User: A loop arginine that hydrogen-bonds to my nanobody's backbone marks this site on a DNA polymerase ligase N-terminal domain-containing protein from Dactylosporangium.

The target: MDDQGRATFVLHEHAKPRHHFDLRLEEDGVLRSWAVPRGLPDDPRHNRLAVAVPDHDLEHLTYTDADKSIADIGWWQEVDRNDKRIVFTLHGRGAPRTYALIRTDSDWLLHLMKA

The starting nanobody: QVQLVESGGGLVQAGGSLRLSCAVSGRTSRNFIMGWFRQAPGKEREFVAGILLRYNIRYVADSAKGRFTISRDNAKNSVYLQMDSLKPEDTALYYCAAVNMFRLYHIIKPEDYDYWGQGTQVTVSS

In silico complex, binder last:
Amino acid sequence: MDDQGRATFVLHEHAKPRHHFDLRLEEDGVLRSWAVPRGLPDDPRHNRLAVAVPDHDLEHLTYTDADKSIADIGWWQEVDRNDKRIVFTLHGRGAPRTYALIRTDSDWLLHLMKA
Amino acid sequence: QVQLVESGGGLVQAGGSLRLSCAVSGRTSRNFIMGWFRQAPGKEREFVAGILLRYNIRYVADSAKGRFTISRDNAKNSVYLQMDSLKPEDTALYYCAAVNMFRLYHIIKPEDYDYWGQGTQVTVSS
Repeated sequence: MDDQGRATFVLHEHAKPRHHFDLRLEEDGVLRSWAVPRGLPDDPRHNRLAVAVPDHDLEHLTYTDADKSIADIGWWQEVDRNDKRIVFTLHGRGAPRTYALIRTDSDWLLHLMKA
Repeated sequence: QVQLVESGGGLVQAGGSLRLSCAVSGRTSRNFIMGWFRQAPGKEREFVAGILLRYNIRYVADSAKGRFTISRDNAKNSVYLQMDSLKPEDTALYYCAAVNMFRLYHIIKPEDYDYWGQGTQVTVSS
């Protein structure tokens, strides 16, 4: 796999305190991070809660332990961005999928875009 | 194709130090994680330390924290494990391993690593 200056993403899976996922996007030398309790959406008709959390150091990119594993990893590509949303494509282990993170008053929604 | 060759093993007294080297050749990538694993007789291979080359990020197992340091030398295409304050329980066959980070599920699991060296023996006498 060739490094073309592509930004990395990771989807971490946690067993504790409750089963959940964290989505992390490398940007500006840090990992922009959201907790996604139910994981990435599978269906464009059903959005998932995303809770923004503090940026993480790059050390978290491949960190794992007894309760934390890598559910998906690869590179990501911004498609569109404004002050209320980020549209991006994840190039992970499966086919590429495009999502939108949509800001609400206190949290975000994670939406799977139609192919 | 990636080839890994370990060196630097040997016999050392408890409390002593030893430096292992892993020479890396073939089609490498800065997205590789280079890892050190060890296997004592009758035990499973266990993770000791790793380094993600792209970001120079290091991971060290709890049993080795404060005693072992992983580093790399890009000019020599080599990864090193500096082992200080050695104990008899560090006696094991030490392996260098590699995997592309995009194939990784768990950094400490040997089954996730695609490339392996033949190992170098470290024996710590009391």

How do they meet?

Reply: That arginine is target R93, with each chain numbered sequentially. The binder's CDR3 loop lies against it and target T62, T64 and I70. CDR2 covers target L58 and L61 and reaches the acidic D3 and E26, while CDR1 also meets D3. All structures and changes in binding here are predictions, not measurements. Each step mutates the parent sequence, meaning the best design so far.

User: What does L104I do in the binder's CDR3?

Reply: L104 rests against target T62 and I70, and its backbone hydrogen-bonds to R93. The mutation is predicted to be tolerated, and the parent sequence stays. Isoleucine keeps the backbone bond but loses the packing, which suggests that packing is dispensable here.

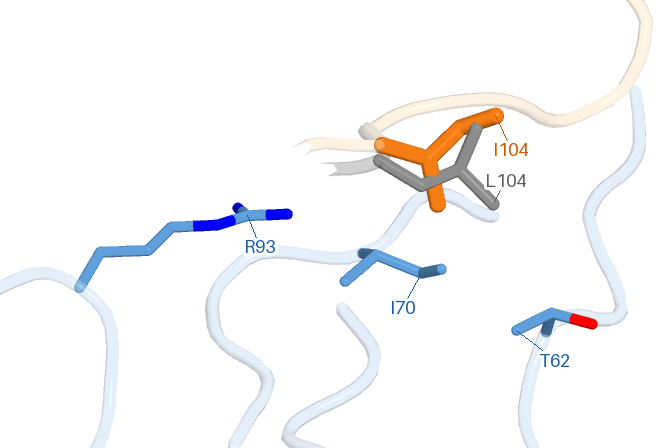
L104I beside target T62, I70 and R93, with the old side chain gray, the new one orange and target residues blue. The close-ups each come from a single predicted structure, whose polar contacts are dashed; the text follows the consensus of the predictions, so the two can differ.

User: What about S29K, L52K and I107V together?

Reply: S29 has no lasting contact, L52 grazes target L61 and T62, and the I107 backbone bonds to target T64. This step comes out far behind in the prediction and is dropped. No reliable pose emerges. Burying a lysine charge at 52 could be costly, but no mutation is isolated.

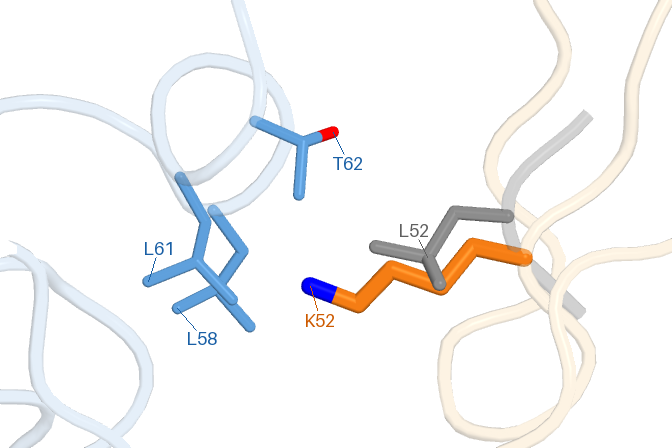
L52K near target L58, L61 and T62.

User: And S29Q, N31D and Y105R?

Reply: S29 is free, N31 brushes target M1 and D3, and Y105 lies against target R93 while pairing backbones with I70. Predicted binding is about level, so none is kept. Q29 and D31 make no steady contact. R105 brings a like charge near R93 but preserves the backbone pairing, which may matter more.

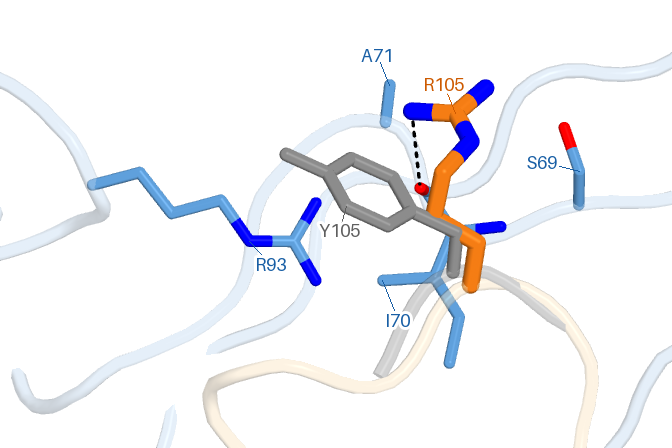
Y105R with target S69, I70, A71 and R93.

User: Suppose L104I is paired with I33Y?

Reply: I33 and L104 both touch target T62, and L104 also meets I70 and R93. The pair is predicted to be tolerated, without replacing the parent sequence. Y33 still reaches T62, and I104 retains I70 and R93, perhaps enough to cover for binder Y59 letting go of T62.

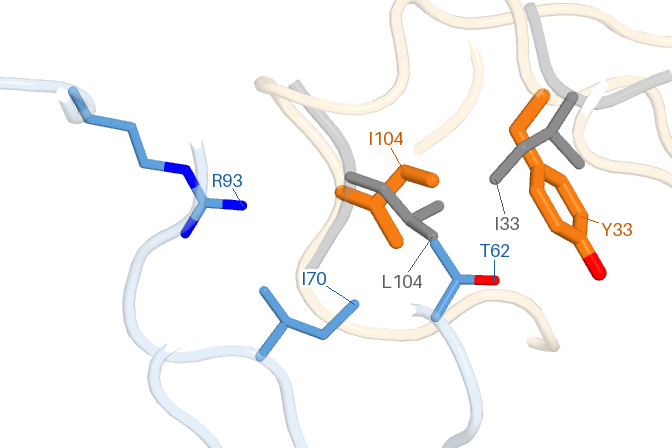
L104I and I33Y with target T62, I70 and R93.

User: How do R30S and Y105F fare?

Reply: R30 forms a salt bridge with target D3, and Y105 contacts target I70 and R93. The prediction is essentially unchanged, as is the parent sequence. S30 loses D3, while F105 keeps the tyrosine's contacts, so neither that bridge nor the hydroxyl seems essential.

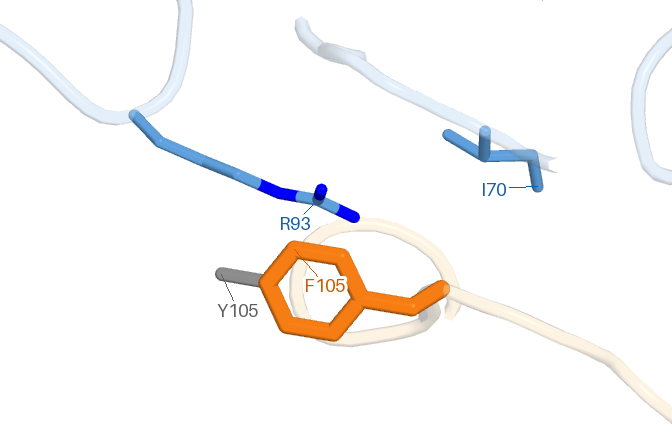
Y105F beside target I70 and R93.

User: What happens with R103Y?

Reply: R103 only skims target R93. Tyrosine is predicted to be neutral and is not adopted. It skims R93 too, so this position probably contributes little.

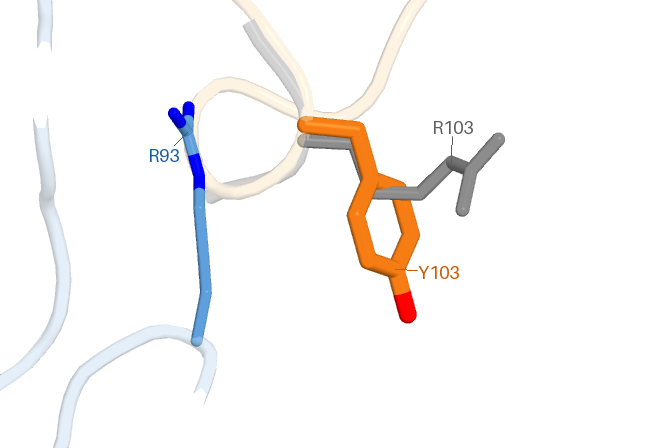
R103Y next to target R93.

User: And Y55H, in CDR2?

Reply: Y55 hydrogen-bonds to target T8 and E26 and sits against E26, L58 and L61. Histidine comes out level in the prediction, so tyrosine stays. H55 retains only L58, but binder M101 gains packing against target I73, which may compensate.

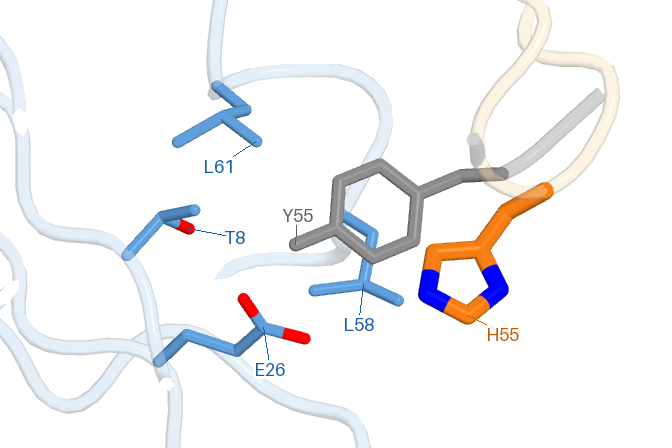
Y55H among target T8, E26, L58 and L61.

User: What does I107T change?

Reply: I107 holds target T64 through its own backbone. The mutation is predicted to boost binding and enters the parent sequence. T107 keeps that bond and adds one to the backbone of target T62. Threonine is branched like isoleucine, and its hydroxyl probably satisfies a polar group that isoleucine cannot.

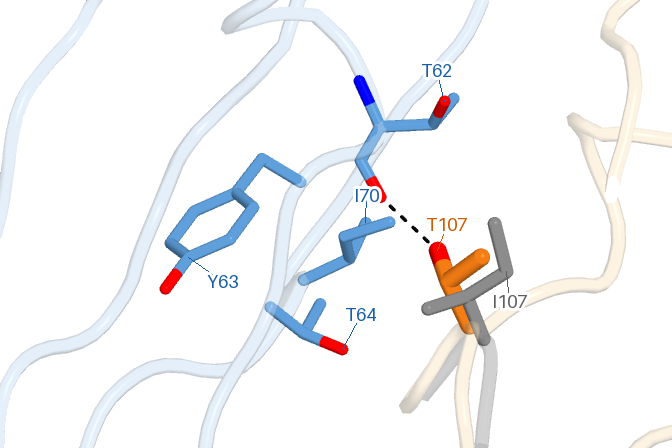
I107T with target T62, Y63, T64 and I70.

User: What about F102G with L104F?

Reply: F102 covers target I73 and G74, L104 touches target T62 and I70, and both backbones bond to R93. The step is predicted to be severely damaging and is discarded. Without a dependable pose, the cause is a guess: glycine may loosen the loop and leave a gap, or phenylalanine may crowd position 104.

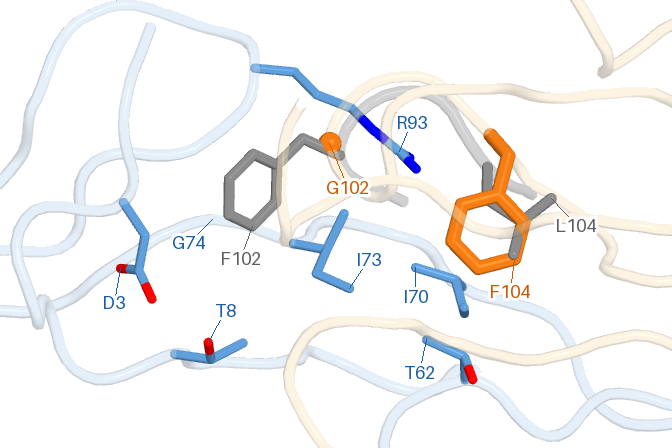
F102G and L104F with target T62, I70, I73, G74 and R93.

User: How does Y55R do?

Reply: Y55 still bonds to target T8 and E26 and leans on L58 and L61. Arginine is predicted to diminish binding, so the parent sequence stands. R55 keeps L58 and forms a salt bridge with E26. Histidine sheds tyrosine's contacts without penalty, so their loss alone does not explain this result.

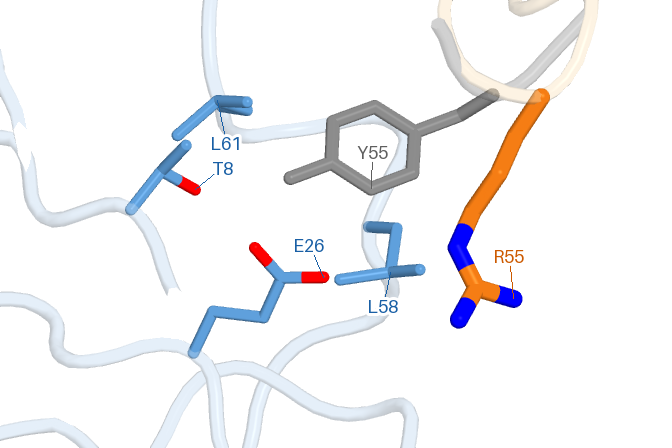
Y55R among target T8, E26, L58 and L61.

User: And Y55R combined with R30N and I108N?

Reply: In this parent sequence R30 merely brushes target Q4, I108 grazes target T64, and Y55 sits as before. The combination comes out ahead in the prediction, and all three carry forward. N30 hydrogen-bonds to target M1 and D3 and nestles against D2. R55 touches only L58, N108 stays marginal, and binder R54 gains a bond to target T8. The asparagine's network at 30 is a plausible cause, though this step does not isolate it.

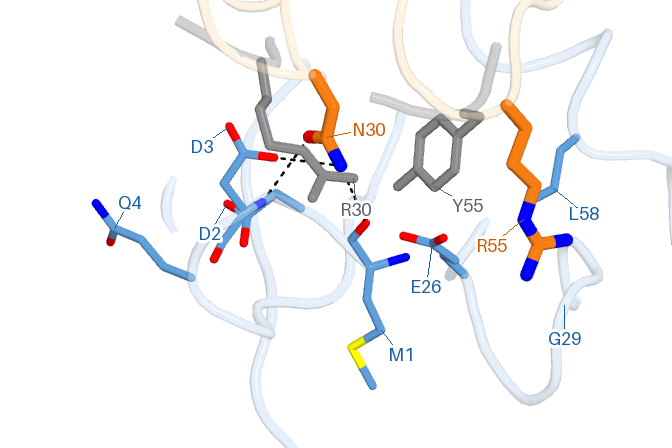
R30N and Y55R with target M1, D2, D3, Q4, E26 and L58.

User: What of R54Y, R55M and L104E?

Reply: R54 bridges to target E26, bonds to T8 and touches M1 and D2. R55 meets target L58, and L104 meets T62, I70 and R93. The step is predicted to diminish binding sharply and is set aside. No trustworthy pose results. Removing arginines and adding a glutamate probably suits this acidic surface poorly, but the blame cannot be divided.

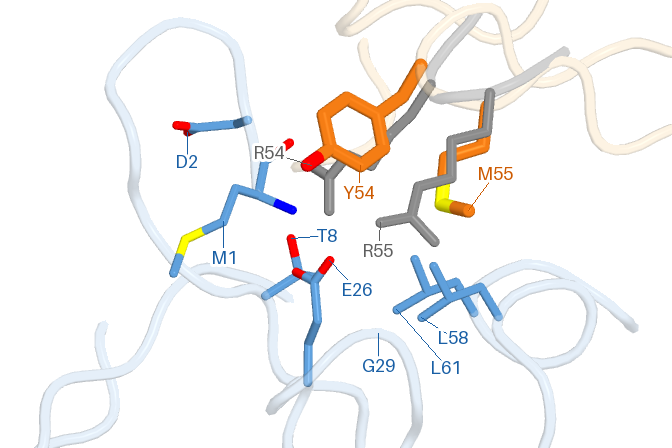
R54Y and R55M laid onto the earlier design's pose, near target M1, D2, T8, E26 and L58.

User: What does N30Y do alone?

Reply: N30 engages target M1, D2 and D3. Tyrosine falls far behind in the prediction, so asparagine remains. Y30 rests only on target Q4, and binder R54 rearranges, losing M1, D2 and its bond to T8. The target's flexible-looking N-terminus may settle less favorably in this context, though the contacts hardly explain so large a drop.

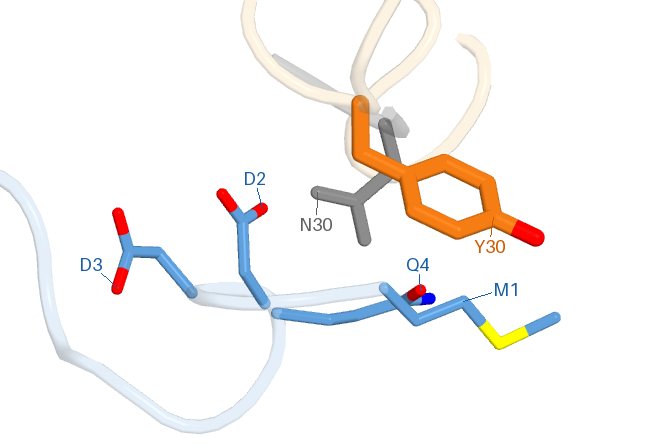
N30Y beside target M1, D2, D3 and Q4.

User: And N30F with Y59F and R103Q?

Reply: N30 has the same network, Y59 bonds to target E59 and T62 while lying on T62 and Y63, and R103 skims target R93. The set is predicted to be tolerated but is not retained. The pose shifts: F30 touches Q4, F59 keeps only its packing, Q103 is free, and binder R54 reaches target W75. The shift may offset the lost bonds, so a ring at 30 is not always costly.

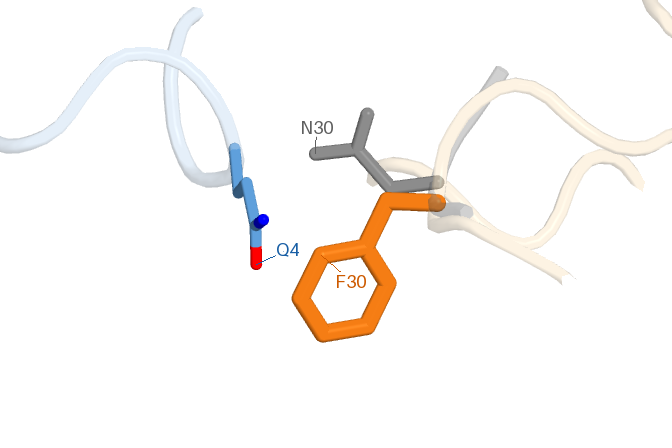
N30F near target Q4, with the old binder laid onto the new pose.

User: How about N30R and Y105R?

Reply: N30 holds the target's N-terminus, and Y105 meets target I70 and R93. This pair is predicted to be damaging and is left out. R30 makes only glancing contacts. R105 keeps I70 and gains a salt bridge to target E13, but sits near the positive R93. Since Y105R is tolerated in an earlier combination, position 30 is the likelier cause.

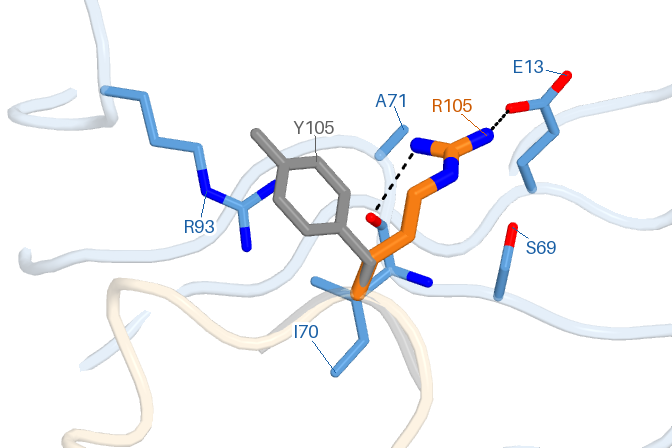
Y105R with target E13, S69, I70, A71 and R93.

User: What follows from R58P and F102L?

Reply: R58 has no stable contact, while F102 lies on target I73 and G74 and bonds to R93 through its backbone. The step is predicted to be advantageous, and both join the parent sequence. In a shifted pose, P58 meets target E59, and L102 moves onto G92 and R93, keeping the backbone bond. Binder N30 and R54 turn toward target Q4. Proline may stiffen CDR2, or leucine may fit better; their effects are not separated.

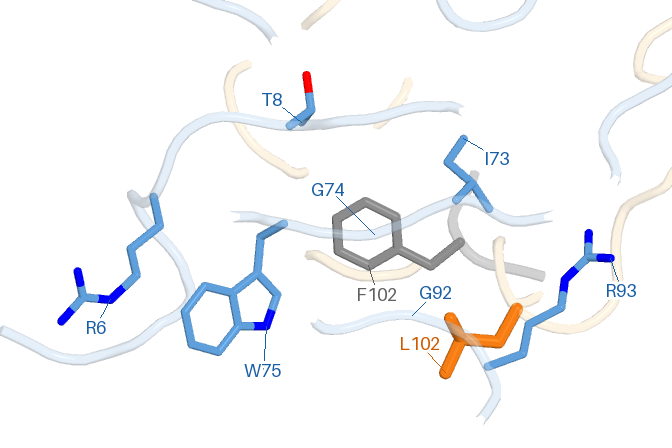
F102L with target I73, G74, W75, G92 and R93.

User: And I57V?

Reply: I57 fits against target T8, L58 and L61. Valine comes out behind in the prediction, so isoleucine stays. V57 keeps the leucines but no longer reaches T8, suggesting that isoleucine's extra carbon fills useful space.

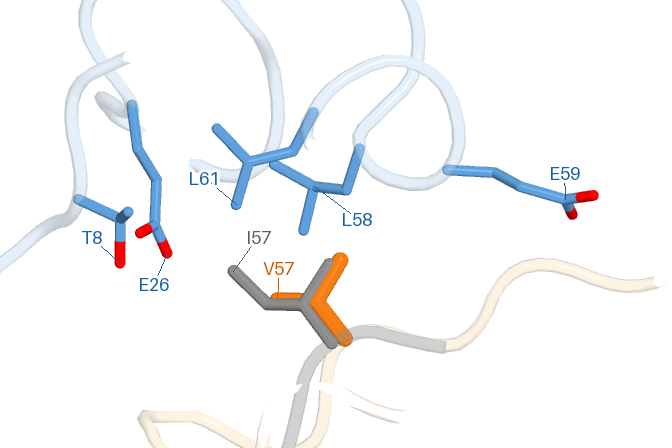
I57V among target T8, E26, L58, E59 and L61.

User: Which design is best overall?

Reply: The one carrying R30N, Y55R, R58P, F102L, I107T and I108N. It comes out far ahead of the start in the prediction, with a confidently modelled interface.

Its sequence: QVQLVESGGGLVQAGGSLRLSCAVSGRTSNNFIMGWFRQAPGKEREFVAGILLRRNIPYVADSAKGRFTISRDNAKNSVYLQMDSLKPEDTALYYCAAVNMLRLYHTNKPEDYDYWGQGTQVTVSS

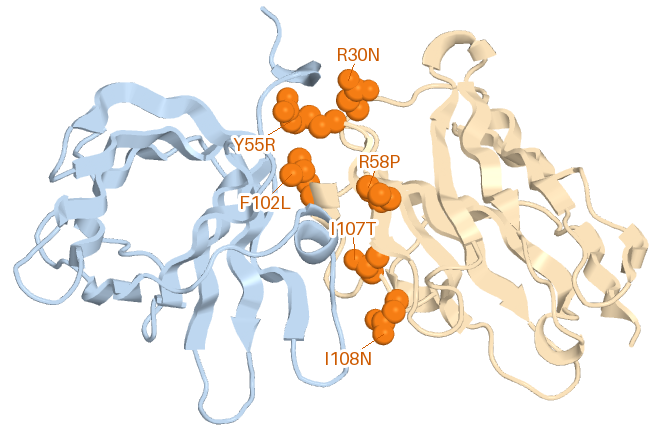
The whole final complex, with the target pale blue, the binder pale orange and side chains that differ from the start as orange spheres.

User: What does this target want from a binder?

Reply: The predictions favor a CDR3 held by its backbone, with binder 102 and 104 bonding to target R93, 105 to I70, and 107 to T64. Threonine at 107 adds a bond to target T62 and is the only gain traced to a single mutation. Hydrophobic side chains suit 102 and 104, while 103 and 105 appear permissive.

In CDR2, they favor isoleucine over valine at 57, against target T8, L58 and L61, with proline at 58 beside target E59 and an aromatic ring at 59 over T62 and Y63. Binder R54 and R55 pair with target D3 and E26, although R55 is unfavorable when introduced alone. In CDR1, a small polar asparagine at 30 suits the target's N-terminus.

The predictions argue against tyrosine alone at 30, and against the combinations that put lysine at 52, pair glycine at 102 with phenylalanine at 104, place arginine at both 30 and 105 in the N30 design, or strip the arginines at 54 and 55 while making 104 acidic.